Target, a bulb-type lectin domain-containing protein from Selaginella moellendorffii (possibly one domain of it): MLVSGAFLLSPNQIYILHMQNDCNLVLYYRKIVVWNTKTDKKGVGCFLRIHKNGSLVIYDNNINVIWSNMYWKNDGFVFSLCVENTGHVVVYDTDNQICIWISK

Starting binder, a 120-residue nanobody (VHH): EVQLLESGGGEVQPGGSLRLSCAASGFTVSDNFMSWYRQAPGKQREWVSVILTSGFTFYAESVKGRFTISRDNAKNTLYLQMSSLRAEDTAVYYCAKAEQYGGIYNPRYWGQGTLVTVKP

The predicted pose of the binder on its target:
């Protein structure tokens, strides 16, 4: 879970995924925006969650869905959220060692 | 044991300046993501600024150009220099240390806070 104000980094620490106060989820290359969910001003106290079925969802503080990557698999696998050194946000199925979703 | 102690809060007139300090013990400030948060009366705690291990800094839009986060590694202390203060900046300010889990840096350890009051 990525709470408001929190960060996820690529392994080389150059790409930074930030769950912002304005409810936008933004991927930065240093300080340059390279991808975002375009959800600024859509909620308060927003957080990003990866579900047991591999879906990514942004919720506001009342648990309203603000954004979803609209992709899932099923329960019973282990999923991780990563930022790659190539500048993408990725959901990875660690049990089968495959990428199941990648940010455009 | 991780401990964070904020100081430097007080009353100030609009347009004034304050410097907040956060003395840290039980860990090295420069090896961690360190953040400032604030909580105004009746509102949720909101993120203000972060300094990364690399030294890169990020700011909430509401404070860009007015606030500067920094650290002093010799004193193991985090700072927030606030200038051009406005009534909306009135809040209890908290220093936070992130806990890393799976590459995610969420705030985990908090100080007790220091009150900043900007008179209307």
């Amino acid at each position: 879970m990525l709470v408001s104000g929190a960060f996820l980094l690529s392994p080389n620490q150059i790409y930074i995924l930030h769950m912002q106060n304005d409810c936008n989820l933004v991927l930065y290359y240093r300080k340059i925006v390279v991808w975002n969910t375009k959800t600024d001003k859509k909620g308060v106290g927003c957080f990003l969650r990866i579900h047991k079925n591999g879906s990514l969802v942004i919720y506001d503080n009342n648990i309203n869905v603000i954004w979803s990557n609209m992709y899932w698999k099923n329960d019973g696998f282990v999923f991780s959220l990563c930022v790659e050194n190539t500048g993408h946000v990725v959901v990875y199925d660690t049990d089968n060692q495959i990428c199941i979703w990648i940010s455009k | 044991e991780v401990q964070l102690l904020e100081s430097g809060g007080g009353e100030v007139q609009p347009g004034g300046s304050l410097r907040l300090s956060c003395a840290a013990s039980g860990f090295t400030v420069s090896d961690n993501f360190m953040s400032w948060y604030r909580q105004a009366p009746g509102k949720q705690r909101e993120w203000v600024s972060v300094i990364l291990t690399s030294g890169f800094t990020f700011y909430a839009e509401s404070v860009k150009g007015r606030f500067t986060i920094s650290r002093d590694n010799a004193k193991n202390t985090l700072y927030l220099q606030m200038s051009s203060l406005r009534a909306e900046d009135t809040a209890v300010y908290y220093c936070a240390k992130a806990e890393q889990y799976g590459g995610i840096y969420n705030p985990r350890y908090w100080g007790q806070g220091t009150l900043v009051t900007v008179k209307p």

The site lies mostly on strands near the target's N-terminus, where Phe7, Leu8, Leu9 and Ile16 offer hydrophobic surface, bordered by loops carrying Val3, Asn21, Arg30 and Lys31. The starting nanobody engages it with all three CDRs and with framework residues Tyr37 and Trp47, while binder Tyr105 makes a backbone-to-backbone hydrogen bond with target Phe7. Numbering is sequential along each chain, with no antibody scheme applied. All structures and binding effects here are computed, not measured.

### Round 1: F58I

With F58I in CDR2, predicted binding is weaker. Binder Phe58 rests against target Ile16 and Lys31, whereas the variant cannot be placed reliably on the target. Isoleucine is still hydrophobic, so the ring's reach and flat shape probably matter.

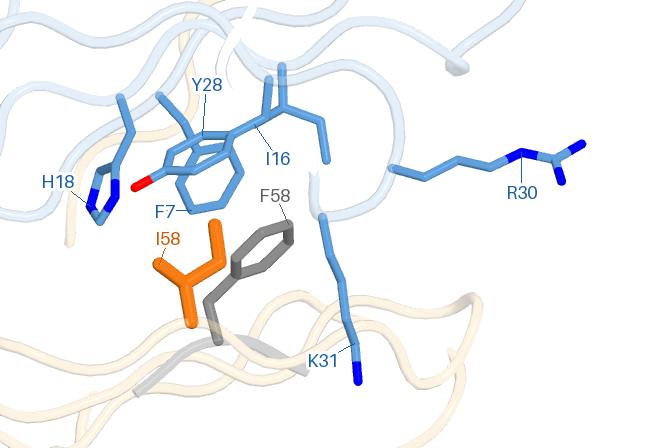
F58I near target Ile16 and Lys31, with the old side chain in gray, the new one in orange and target residues in blue. The close-ups each come from a single predicted structure, whose polar contacts are dashed; a bond that most other predictions lack is treated as absent in the text.

### Round 2: G103E

The CDR3 substitution G103E is predicted to impair binding. Binder Gly103 only grazes target Phe7, Leu8 and Leu9, and the glutamate version yields no trustworthy complex. A charge may be unwelcome beside these nonpolar residues, or the loop may need glycine's flexibility.

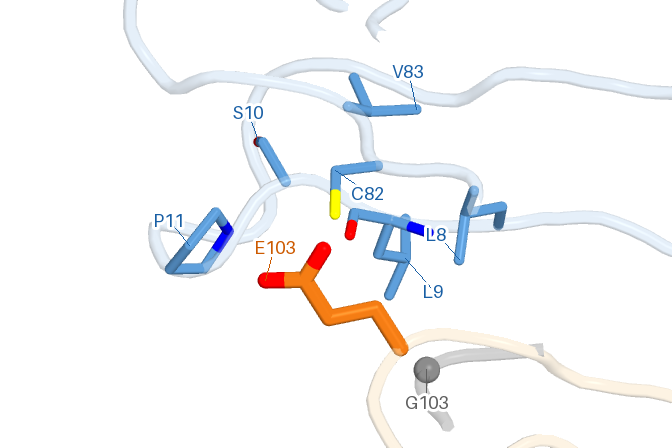
G103E with target Leu8, Leu9, Ser10 and Pro11.

### Round 3: F58A

Computed binding goes down with F58A. The variant's binding mode is uncertain, but a methyl group is unlikely to replace the ring's contact with target Ile16 and Lys31.

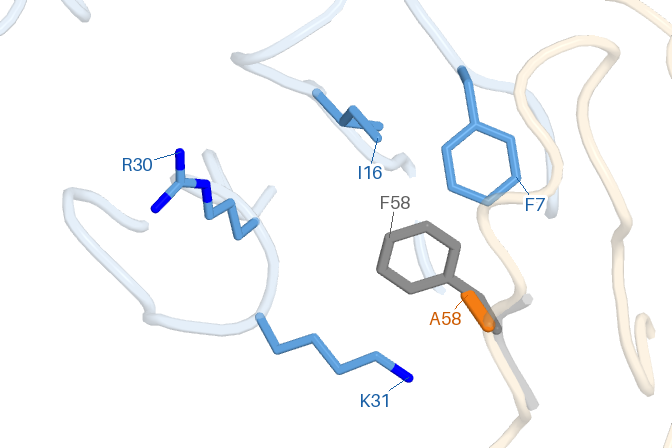
F58A beside target Phe7, Ile16, Arg30 and Lys31.

### Round 4: F33Y

F33Y, in CDR1, reduces predicted binding. Binder Phe33 sits against target Phe7 and Leu9, and with tyrosine the nanobody finds no convincing placement. The added hydroxyl may crowd this patch or lose its water without gaining a hydrogen bond.

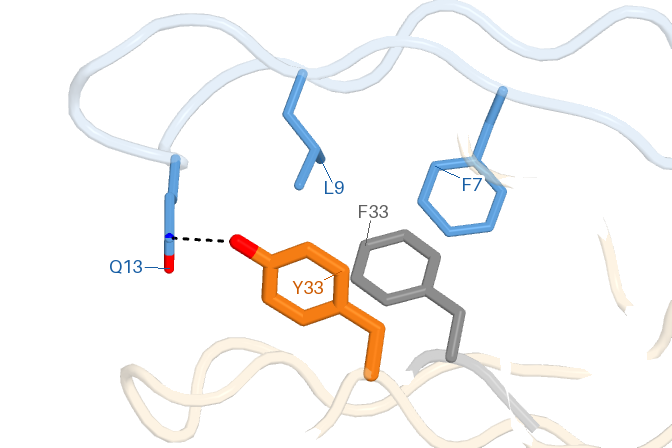
F33Y and target Phe7, Leu9 and Gln13.

### Round 5: P107I

P107I in CDR3 is predicted to weaken binding. Binder Pro107 leans on target Val3, while the isoleucine's contacts remain unresolved. A bulkier side chain may fit poorly here, even next to a hydrophobic partner.

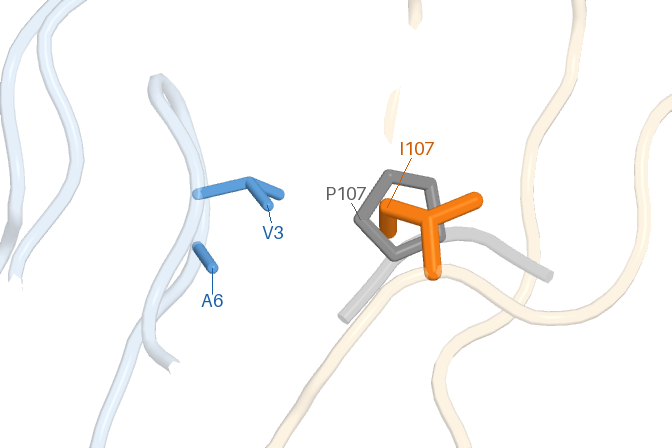
P107I next to target Val3 and Ala6.

### Round 6: I104L

Predicted binding is reduced by I104L, also in CDR3. Binder Ile104 contacts target Leu8, and the variant gives no dependable structure for comparison. Since the two side chains are isomers, the position of the branch may matter for packing or loop shape.

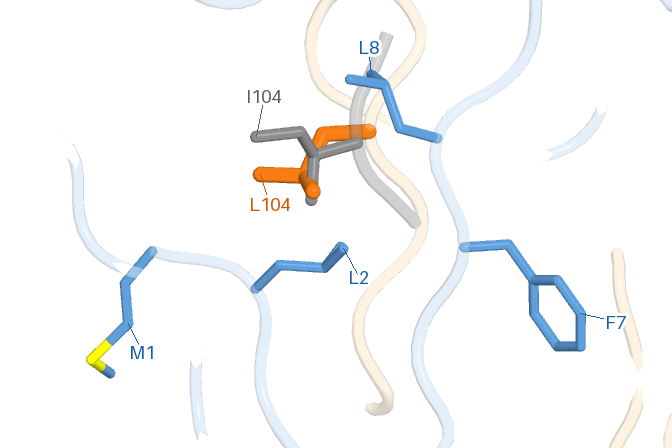
I104L among target Met1, Leu2, Phe7 and Leu8.

### Round 7: F58V

F58V gives weaker predicted binding, and the starting design remains the running best. No clear bound arrangement emerges. Like isoleucine and alanine, valine probably cannot span target Ile16 and Lys31 as the ring does.

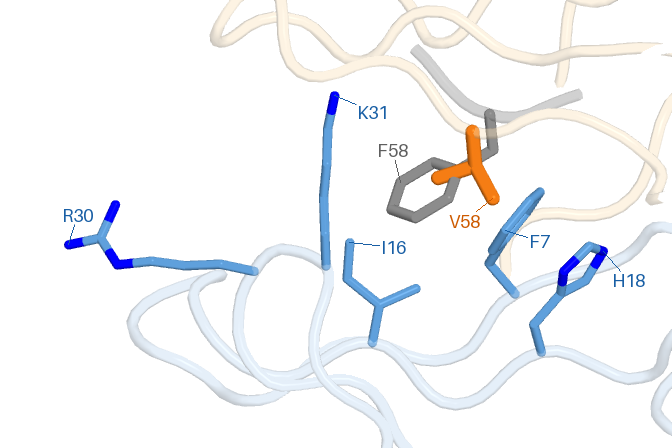
F58V with target Ile16, His18, Arg30 and Lys31.

### Round 8: N106I

N106I in CDR3 is predicted to strengthen binding, and this variant becomes the running best. Binder Asn106 lies against target Val3 and hydrogen-bonds to the backbone of Met1 and Val3. Isoleucine gives up those bonds and only brushes target Val3 and Ala6.

The nanobody also shifts on the site. Its Tyr37 moves its hydrogen bond from the backbone of target Ser4 to that of Gly5, and its Trp47 trades target Gly5 for Tyr28. Binder Leu52 picks up target Leu9, while binder Gln44 stops packing against target Asn61. The benefit plausibly comes from this new seating and its added hydrophobic contact, since the isoleucine itself touches so little.

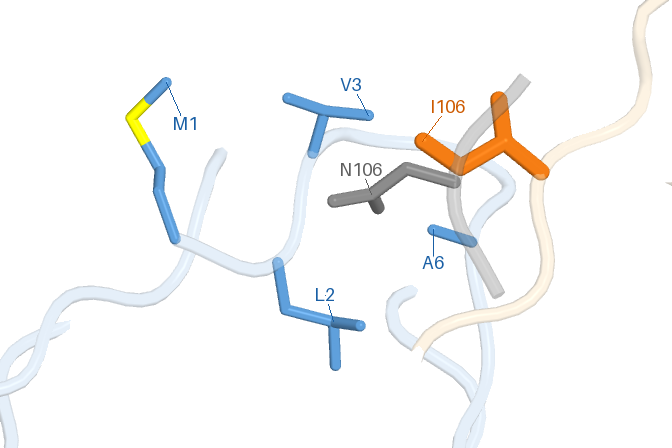
N106I alongside target Met1, Leu2, Val3 and Ala6.

### Round 9: I106P

Computed binding goes down sharply with I106P. Binder Ile106 has only light contact with target Val3 and Ala6 to lose, yet the variant cannot be positioned with confidence. Proline restricts the backbone, and placing it directly before binder Pro107 may distort CDR3.

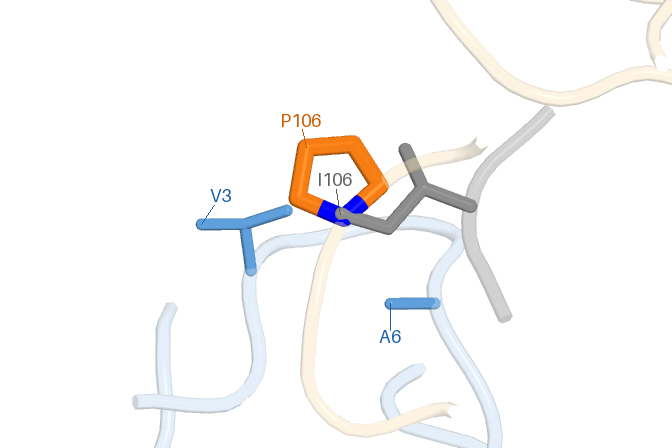
I106P near target Val3 and Ala6.

### Round 10: F33W

With F33W, predicted binding is much weaker. The fit of binder Phe33 against target Phe7 and Leu9 gives way to a poorly defined complex. Together with the tyrosine result, this suggests room for a phenyl ring and little more.

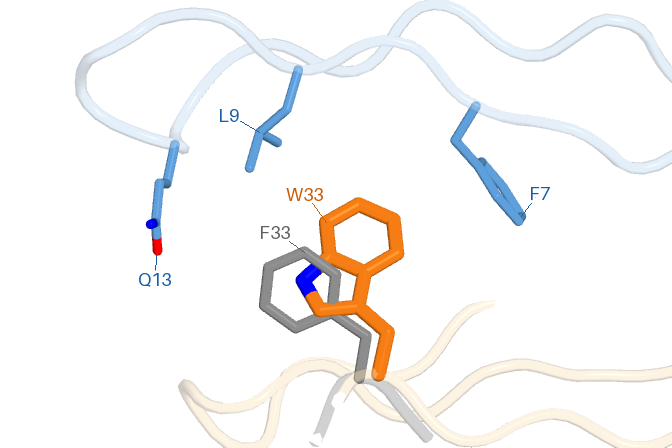
F33W beside target Phe7, Leu9 and Gln13.

### Round 11: T57E

Computed binding goes up with T57E in CDR2, making N106I/T57E the running best. Both threonine and glutamate make only glancing contact with target Arg30, and elsewhere binder Ala98 gains contact with target Phe7. Attraction between glutamate and arginine could contribute, but no salt bridge is modelled, so the local contacts do not settle the cause.

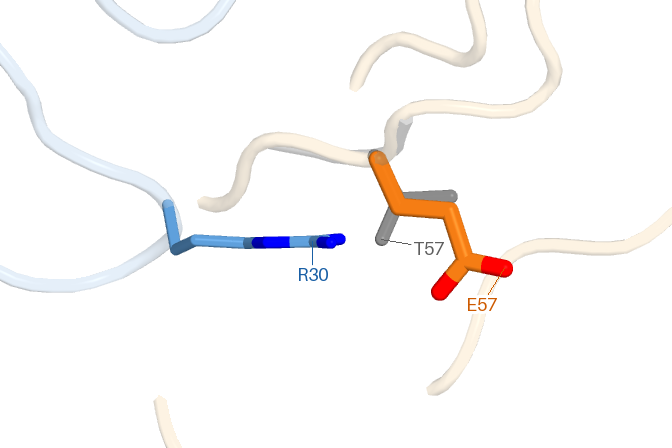
T57E and target Arg30.

### Round 12: F58A

On the N106I/T57E background, F58A is predicted to impair binding severely. Binder Phe58 now nestles among target Ile14, Tyr15, Ile16 and Arg30. The alanine variant has no reliable placement, and removing the ring presumably leaves a gap among these residues.

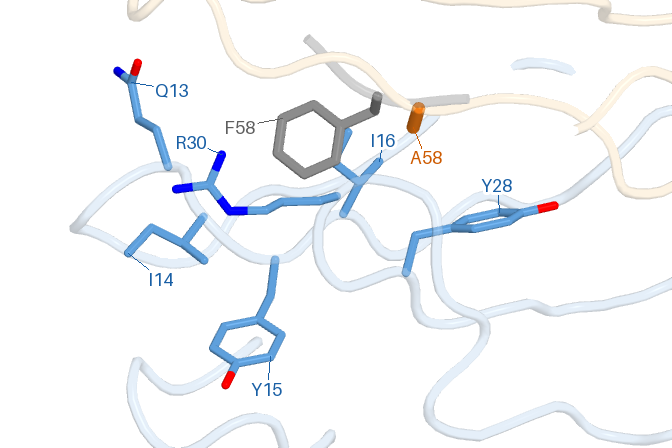
F58A with target Ile14, Tyr15, Ile16 and Arg30.

### Round 13: S54N

Predicted binding is essentially unchanged by S54N in CDR2, and the substitution is not carried forward. Serine and asparagine both hydrogen-bond to target Gln13, so either small polar side chain appears to do the job.

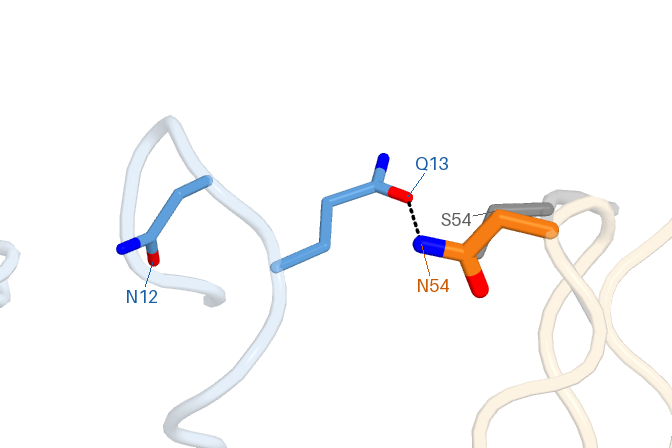
S54N next to target Asn12 and Gln13.

### Round 14: P107Q

P107Q greatly reduces predicted binding. In the running best, binder Pro107 lies against target Gly5, but with glutamine no credible complex is obtained. Contact with a glycine means a close approach to the target backbone, which may leave too little room for a long side chain.

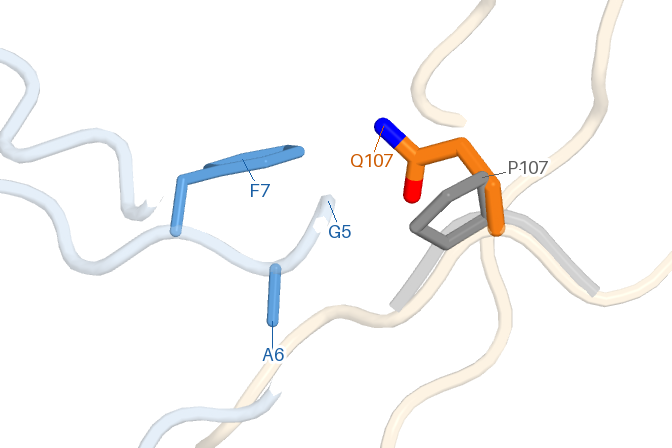
P107Q, laid onto the earlier design's pose, near target Gly5, Ala6 and Phe7.

### Round 15: F58W

Predicted binding is far weaker with F58W. It is unclear how the variant would sit, but the larger indole may not fit where binder Phe58 meets target Ile14, Tyr15, Ile16 and Arg30. Aromatic character alone seems insufficient.

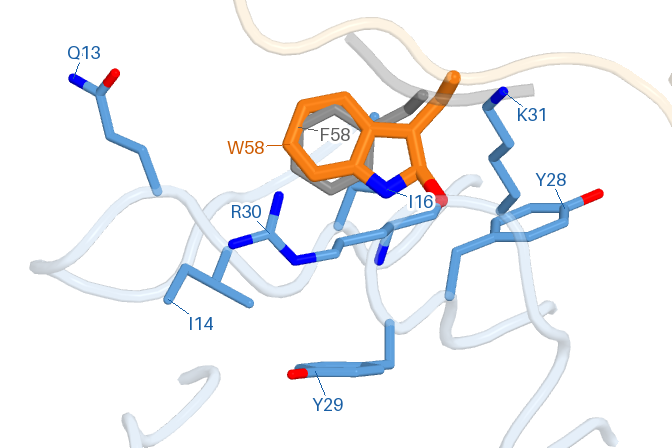
F58W among target Ile14, Ile16, Tyr28, Tyr29 and Arg30.

### Round 16: F58G

F58G is predicted to weaken binding substantially. Glycine leaves no side chain to meet target Ile14, Tyr15, Ile16 and Arg30, and the nanobody's orientation becomes uncertain. Added backbone flexibility may compound the lost packing.

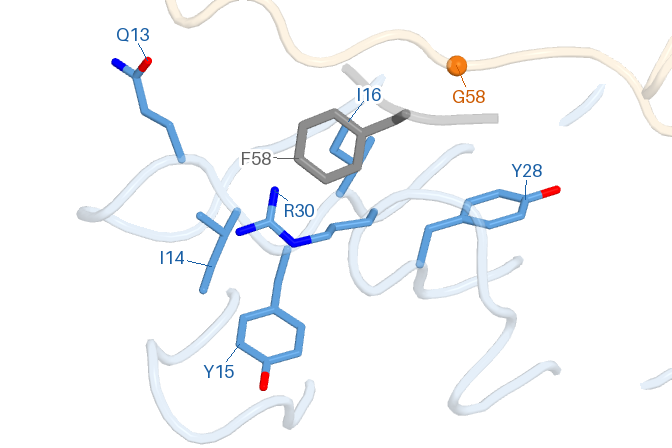
F58G beside target Ile14, Tyr15, Ile16 and Arg30.

### Round 17: P107N

Predicted binding is improved by P107N, which joins N106I/T57E in the running best. Where proline presses against target Gly5, asparagine only skims it, and no new contact explains the gain.

Asparagine is smaller than isoleucine or glutamine and readily adopts turn conformations, so the position may prefer a compact residue that suits the loop's bend. That inference is tentative, particularly as isoleucine was tried before the nanobody shifted.

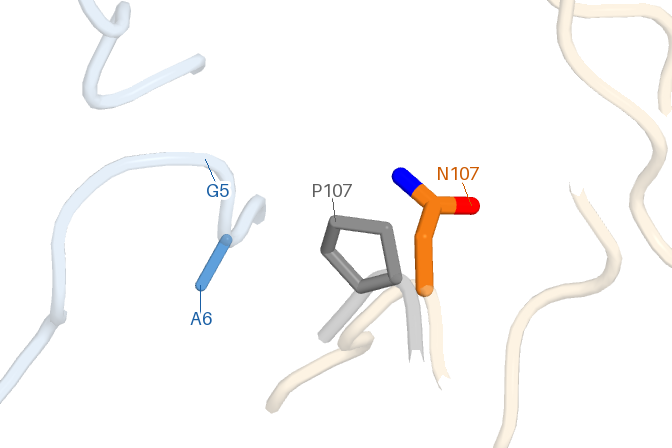
P107N with target Gly5 and Ala6.

### Round 18: F58A

Made in this running best, F58A sends computed binding steeply down. Binder Phe58 is by now surrounded by target Leu9, Ile14, Tyr15, Ile16, Tyr28, Tyr29 and Arg30. Alanine gives no well-defined complex, probably because it leaves this largely hydrophobic space unfilled.

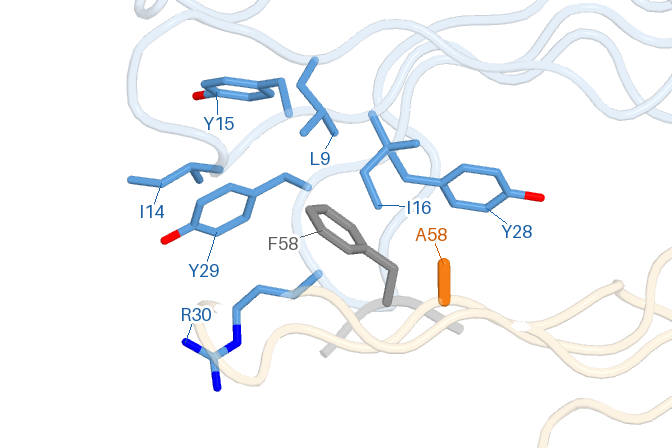
F58A amid target Leu9, Ile14, Tyr15, Ile16, Tyr28, Tyr29 and Arg30.

### The final design

The overall best is T57E/N106I/P107N: EVQLLESGGGEVQPGGSLRLSCAASGFTVSDNFMSWYRQAPGKQREWVSVILTSGFEFYAESVKGRFTISRDNAKNTLYLQMSSLRAEDTAVYYCAKAEQYGGIYINRYWGQGTLVTVKP

Its predicted binding is much stronger than that of the starting design, although the modelled interface is only moderately confident.

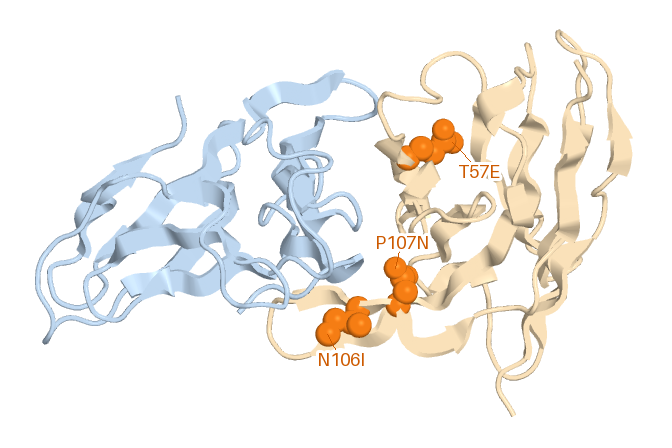
The whole final complex, with the target in pale blue, the binder in pale orange and the side chains that differ from the start as orange spheres.

### What this target wants

The predictions favor closely fitted hydrophobic side chains over the target's strands. The clearest case is phenylalanine at binder position 58, lodged among target Leu9, Ile14 to Ile16 and Tyr28 to Arg30. They also favor phenylalanine at binder position 33, against target Phe7 and Leu9, and isoleucine at 104, against target Leu2 and Leu8.

Binder Trp47, Leu52 and Phe56 extend the packing. Hydrogen bonds to the target backbone run from binder Tyr37 to Gly5, from the backbone of binder Tyr59 to Arg30, and from that of binder Tyr105 to Phe7. These binder positions were never varied, so their importance rests on the modelled structure alone.

The predicted gains come at lightly contacting binder positions: glutamate at 57 near target Arg30, isoleucine at 106 and asparagine at 107. Either serine or asparagine serves at 54. In the binder, the predictions argue against smaller residues or tryptophan at 58, larger aromatics at 33, glutamate at 103, leucine at 104, proline at 106, and isoleucine or glutamine at 107.